Biochemist: The target is a cupin type-2 domain-containing protein from Alphaproteobacteria.

Target sequence: MLACQPGAAASYWQPMPANGHVEVIFAPDLVAMPQPLGFGTQTLPPGGHVREQAHAHGETVIYVLRGRGRAVIEGVEHPMRPGTAFYLGHHRRHIFVNEGDENLVFTWLTVPNGLDASFRDVGRRRQPGERAPGPFARPADLSAGERETTFSLPEATQPQR

Starting minibinder: GLREIFEEFRDVILAIQDALDKKTVKKMQKSGSKKENVKLRREYVKTSDELRKDVDKFYKNLKRVMNSDGDDEEDEEDIEEMLEIIRRLRQ

A model of the two together, with the target as the first chain:
Amino acid sequence: MLACQPGAAASYWQPMPANGHVEVIFAPDLVAMPQPLGFGTQTLPPGGHVREQAHAHGETVIYVLRGRGRAVIEGVEHPMRPGTAFYLGHHRRHIFVNEGDENLVFTWLTVPNGLDASFRDVGRRRQPGERAPGPFARPADLSAGERETTFSLPEATQPQR
Amino acid sequence: GLREIFEEFRDVILAIQDALDKKTVKKMQKSGSKKENVKLRREYVKTSDELRKDVDKFYKNLKRVMNSDGDDEEDEEDIEEMLEIIRRLRQ
């Protein structure tokens, strides 16, 4: 699908600690792509957060659409507000926290894709108009790949770069 | 080696997070209150911020060892500090 109207994207409720939901708008299983990417949104309710992650195999762009929050990127705090953007290269540790009383909503773009699959694997399919489920935990048995995506071994830096 | 130390650290952190997830979910399910559930989620954030101190320290030592020019004594001190973090977290 080359265009996606509001409410048309596949959506998934998310487990603790994020809670809330995501929308997966574009991914390789939805549209043919010369270079695979994942694009969508995440909605964090008050007190929800994306626990610390680092992505070994992808670059991520975050763009805040709505709400207020805090990002911690490689241990450094940054405010999140509408218009805030982050570029997260390989192995960049990051946390996003909704510190406000309203939903924090941001886009995520990954190159290559990966978050789209992760959100589906741990989430529950959300239908249009569906009420939020009660809170739930992530599956106990994470794949080895998901573990490396969540906490990746950093690459050694080159001395001249 | 260093990869095994990293993998042990990762597994300990994931286990702590899984336990915290399950504990908080149970509390929120018993609560039934939207206001109390926001409070419980914020308490989780506070605990995660405390855990982050150990994660930050571990990664700082890990990066120093990975980027080392071969000072074996400094690397051993950094590795021992990483192992001490793991031991403390297992408690």

Structural biologist: Every structure and outcome here is computed rather than measured, with each effect resting on how a model rates the interface.

Biochemist: Is the binder mutant R10E, D11T, D21N a gain, a loss or neutral for binding?

Structural biologist: A predicted loss. All three mutations sit in helix 1. Glu10 forms a salt bridge with target Arg147, and Thr11 makes no steady contact. Asn21 hydrogen-bonds to the backbone of target Met16 and Arg138 but gives up Asp21's salt bridge to target Arg51. That lost charge pair may outweigh the additions. The starting design remains the current lead.

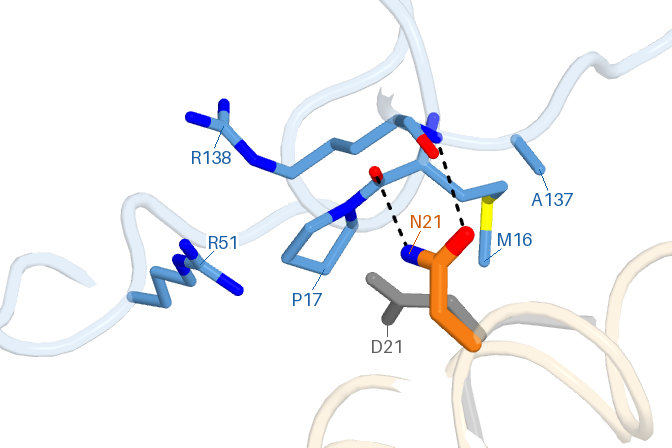
D21N near target Met16, Arg51 and Arg138, with the old side chain gray, the new one orange and target residues blue. Throughout, dashed lines are the polar contacts of just the one model drawn; some don't hold up in repeat predictions, and the text doesn't count them.

Biochemist: Does binding rise after F6H and V55K?

Structural biologist: No, it is predicted to fall sharply. Phe6 in helix 1 packs against target Phe151, Ser152 and Leu153, whereas His6 keeps only Leu153. Lys55 in helix 2 pairs with target Glu52, but binder Tyr59 loses target Phe151. Looser packing around that ring could be responsible, through either mutation.

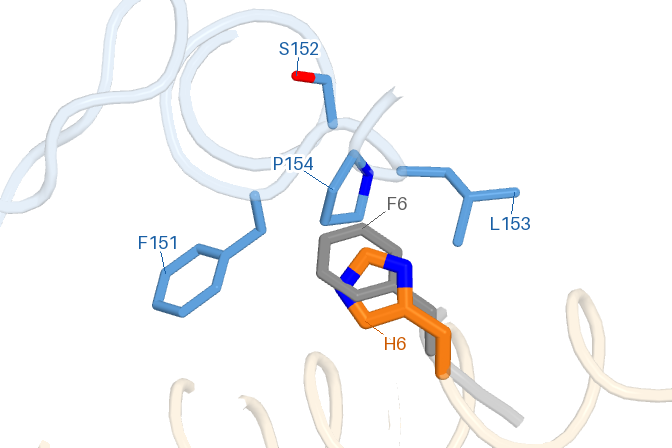
F6H beside target Phe151, Ser152 and Leu153.

Biochemist: Is binding preserved, improved or reduced following F6K, D21I and D49V?

Structural biologist: Greatly reduced, in the prediction. The model cannot place this mutant reliably, so there are no new contacts to read. It removes an aromatic ring and the acids that pair with target Arg51 and Arg70, any of which might matter.

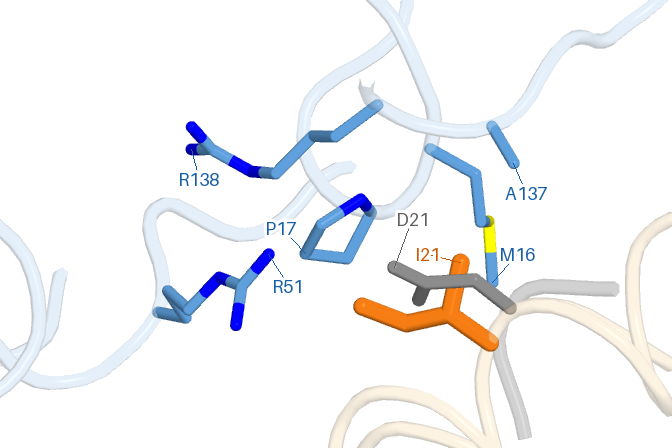
D21I near target Met16 and Arg51.

Biochemist: How would F6H, Q17E and L62I change the interaction?

Structural biologist: They are predicted to strengthen it, and this mutant becomes the current lead. Gln17 in helix 1 only rests against target Arg51; Glu17 adds a salt bridge, a plausible source of the gain. His6 and Ile62, the latter in helix 2, both touch target Leu153 but contact less than their predecessors. Since His6 is tolerated here, V55K becomes the likelier culprit in the earlier pair.

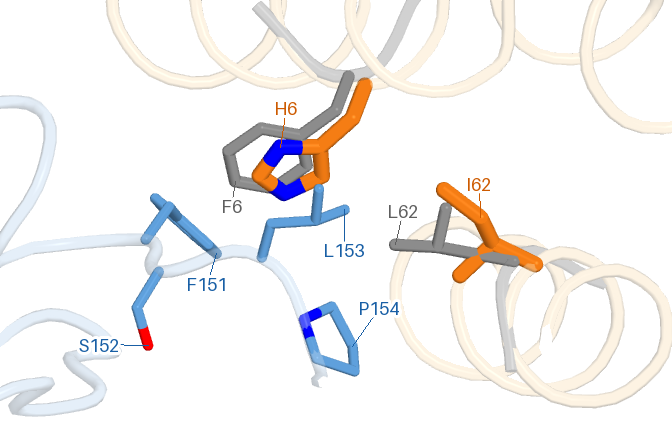
F6H and L62I beside target Leu153 and Pro154.

Biochemist: What do V25L and R41Y do to affinity?

Structural biologist: They lower the predicted affinity a great deal. Arg41 in helix 2 hydrogen-bonds to target Asn19 and the Pro46 backbone, and packs on target Pro45 and Gly47. Tyr41 keeps Asn19 and Gly47 but loses both prolines, perhaps because a rigid ring cannot copy arginine's reach. Leu25 in helix 1 also loses target Phe136, and binder Met28 and Tyr44 slip off target Met16.

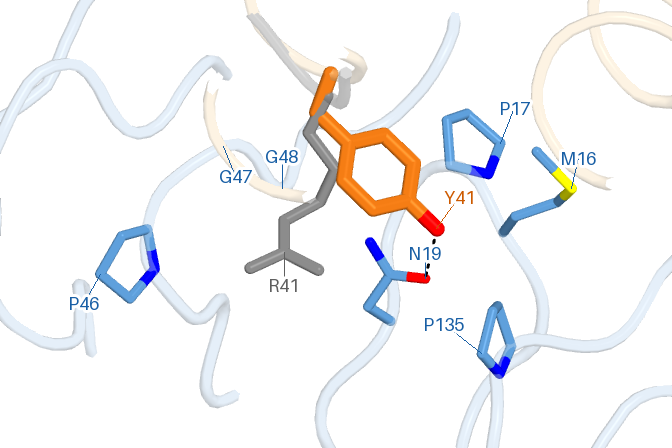
R41Y among target Asn19, Pro46 and Gly47.

Biochemist: Would you label R41K with D49Y a gain, a loss or neutral?

Structural biologist: A large computed loss. Lys41 retains only the packing on target Gly47, suggesting that positive charge cannot replace arginine's hydrogen-bonding group. Further along helix 2, Tyr49 packs on target Arg70, Val72 and Val97, but replaces the Arg70 salt bridge with a hydrogen bond. Either change could be costly.

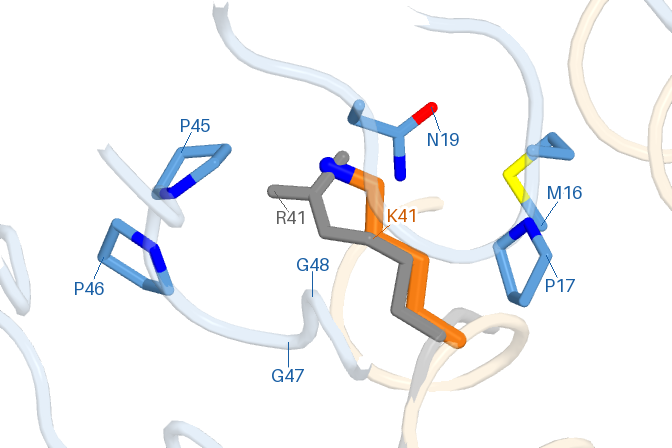
R41K near target Asn19, Pro45, Pro46 and Gly47.

Biochemist: Does binding go up with D21E, V25I and R41Q?

Structural biologist: No, the model has it falling. Glu21 keeps the salt bridge to target Arg51, and both it and Ile25 add packing on target Ala137. Gln41 still bonds to target Asn19 but misses Pro45 and the Pro46 backbone. That recurring deficit makes position 41 the main suspect.

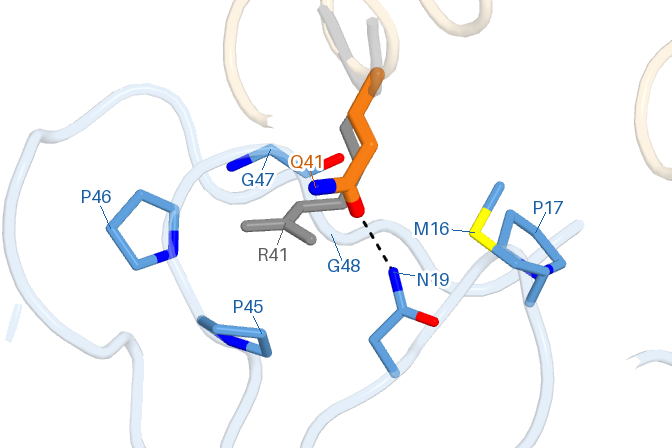
R41Q near target Asn19, Pro45 and Pro46.

Biochemist: Do D21A and K63N preserve, improve or reduce binding?

Structural biologist: They reduce predicted binding. Ala21 loses the salt bridge to target Arg51 and only grazes target Met16. Asn63, late in helix 2, loses the one to target Glu74. Removing two complementary charges probably explains the decline, though their shares are unknown.

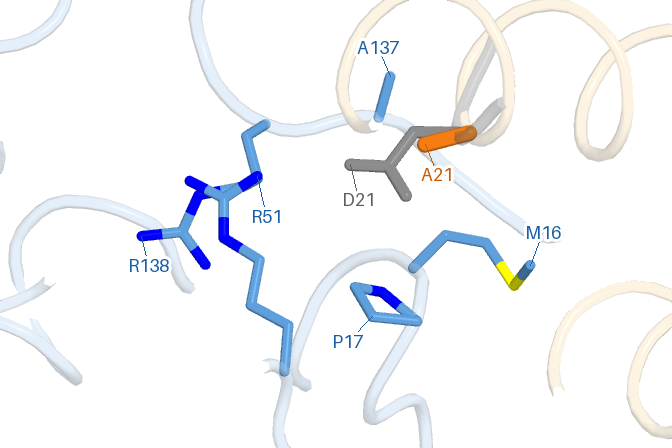
D21A near target Met16 and Arg51.

Biochemist: How would E7D and K63R affect the interaction?

Structural biologist: The prediction is that they would hardly change it. Position 7 in helix 1 has no lasting target contact with either acid, and Arg63 pairs with target Glu74 just as lysine does. The current lead stays.

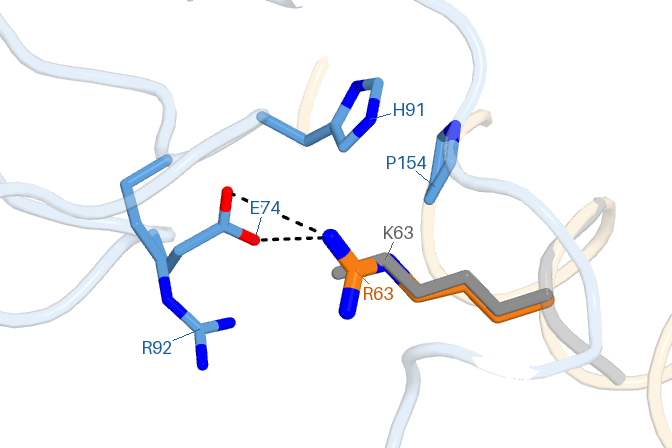
K63R beside target Glu74.

Biochemist: What happens to affinity with I13M, Q29M and R42Q?

Structural biologist: The modelled affinity drops steeply. In helix 1, Met13 packs on target Phe151 as isoleucine does, and position 29 still only brushes target Pro135. The clearest difference is in helix 2: Arg42 bonds to the target's Gly100 backbone and pairs with Asp101, while the shorter, neutral Gln42 does neither. That loop probably needs the arginine.

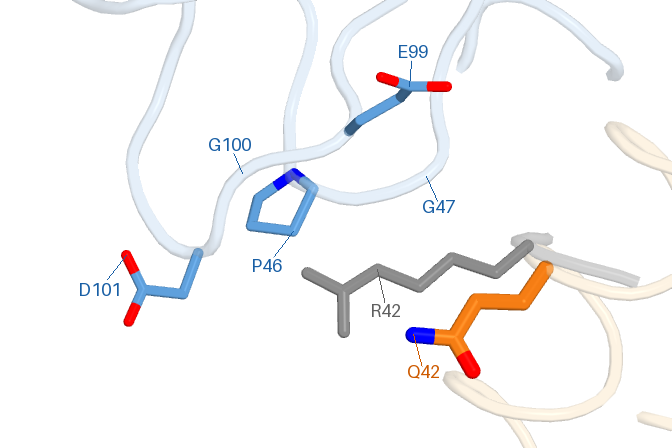
R42Q near target Gly100 and Asp101.

Biochemist: Gain, loss or neutral for V25M and Y59T?

Structural biologist: Neutral, as predicted binding goes, so neither is kept. Met25 retains valine's nonpolar contacts with target Met16, Pro135 and Phe136 and adds Ala137. Thr59 in helix 2 keeps target Arg93 but loses Phe151. Both may be tolerated, or a gain may offset a loss.

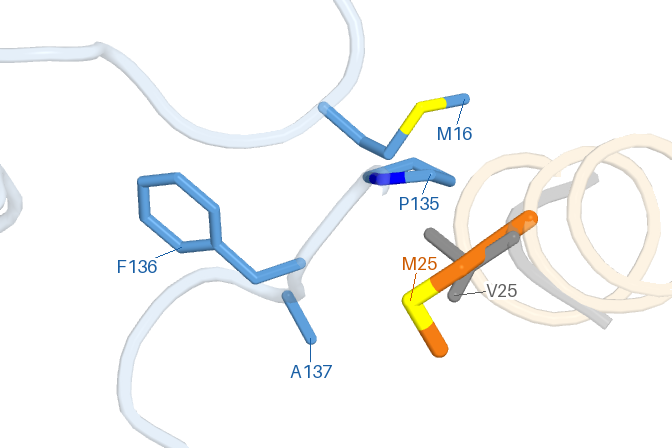
V25M against target Met16, Pro135, Phe136 and Ala137.

Biochemist: Does binding rise after E17Q, R41K and R52K?

Structural biologist: No, the predicted fall is large. Gln17 loses the salt bridge to target Arg51, and Lys41 scarcely reaches target Asn19 and Pro46. In helix 2, Lys52 gives up arginine's pairing with target Glu77 and lies near the like charge of target Arg93. These conservative-looking swaps each remove a polar link, so all may contribute.

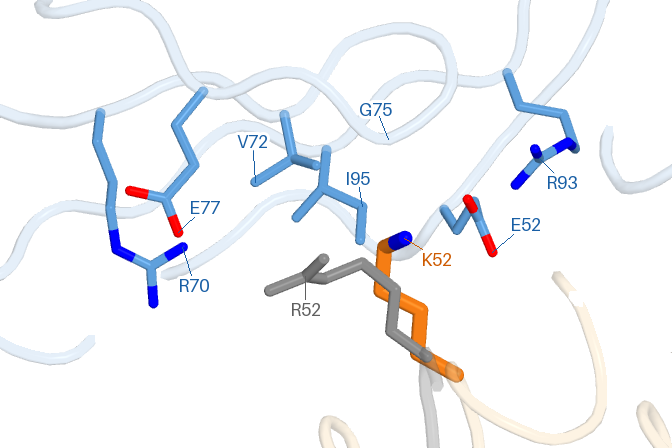
R52K among target Val72, Glu77, Arg93 and Ile95.

Biochemist: Is binding preserved, improved or reduced with R10W and D56N?

Structural biologist: Improved, according to the model, making this the current lead. Trp10 trades Arg10's salt bridge with target Glu148 for packing on target Glu52, while staying against Phe151. Asn56 in helix 2 loses a salt bridge to target Arg93 but removes a negative charge near target Glu52. The broad ring, the relieved repulsion or both could explain the gain.

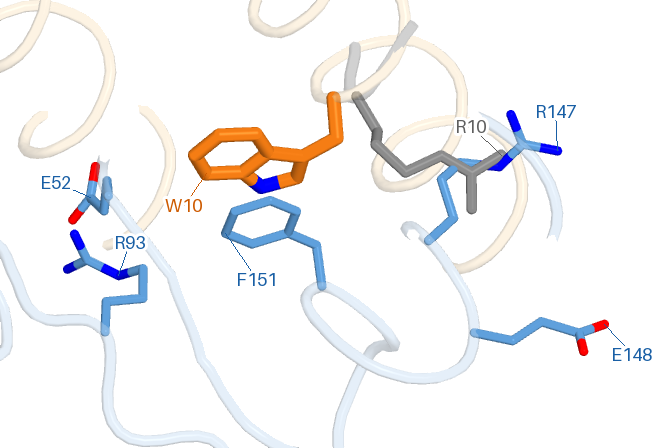
R10W beside target Glu52, Glu148 and Phe151.

Biochemist: How would H6Y and E17Q alter the interaction?

Structural biologist: They would greatly weaken it, the model predicts. In the current lead, His6 hydrogen-bonds to the backbone of target Phe151. Tyr6 loses that bond while extending its packing to target Pro154. Gln17 again forfeits the Arg51 salt bridge, and binder Arg41 loses target Asn19 and Pro45. Extra packing apparently does not repay the lost polar contacts.

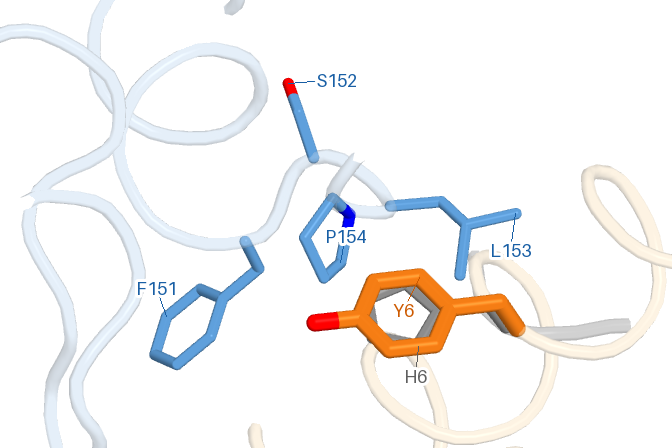
H6Y along target Phe151, Ser152, Leu153 and Pro154.

Biochemist: What do L2V and E17K do to affinity?

Structural biologist: They sharply lower the expected affinity, and no dependable bound arrangement emerges. Leu2, at the start of helix 1, only skims target Leu153. Lys17 would put a positive charge where glutamate pairs with target Arg51, so repulsion is the likelier cause.

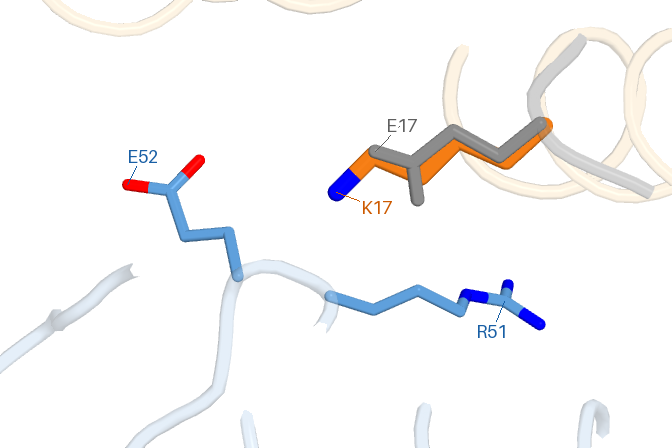
E17K near target Arg51 and Glu52.

Biochemist: Which design is best overall?

Structural biologist: The one combining F6H, Q17E and L62I with R10W and D56N. It is predicted to bind far better than the starting design, with a confidently modelled interface.

Final sequence: GLREIHEEFWDVILAIEDALDKKTVKKMQKSGSKKENVKLRREYVKTSDELRKDVNKFYKNIKRVMNSDGDDEEDEEDIEEMLEIIRRLRQ

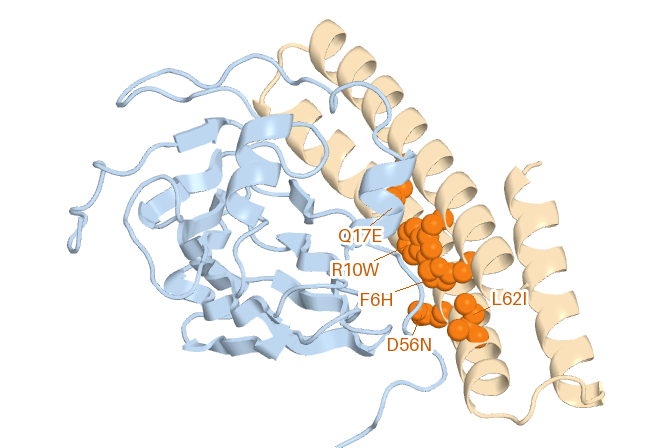
The final complex, with the target pale blue, the binder pale orange and side chains that differ from the start as orange spheres.

Biochemist: What does this target want from a binder?

Structural biologist: Every mutant carries several mutations, so individual preferences are inferred. In helix 1, the predictions favor acids around target Arg51, supplied by Glu17, Asp18 and Asp21. They favor His6, Trp10 and Leu14 against target Phe151, and nonpolar side chains at 25 and 28 over target Met16 and Pro135.

In helix 2, they favor Arg41 for target Asn19 and the Pro46 backbone, and Arg42 for target Gly100 and Asp101. Asp49 and Arg52 complement target Arg70 and Glu77, while Tyr44, Val45 and Ile62 provide packing. Position 56 does well with neutral asparagine alongside Trp10, and 63 accepts lysine or arginine.

They disfavor replacing Arg41, even with lysine, removing the acids at 17, 21 or 49, and placing lysine at 17 or, probably, 55.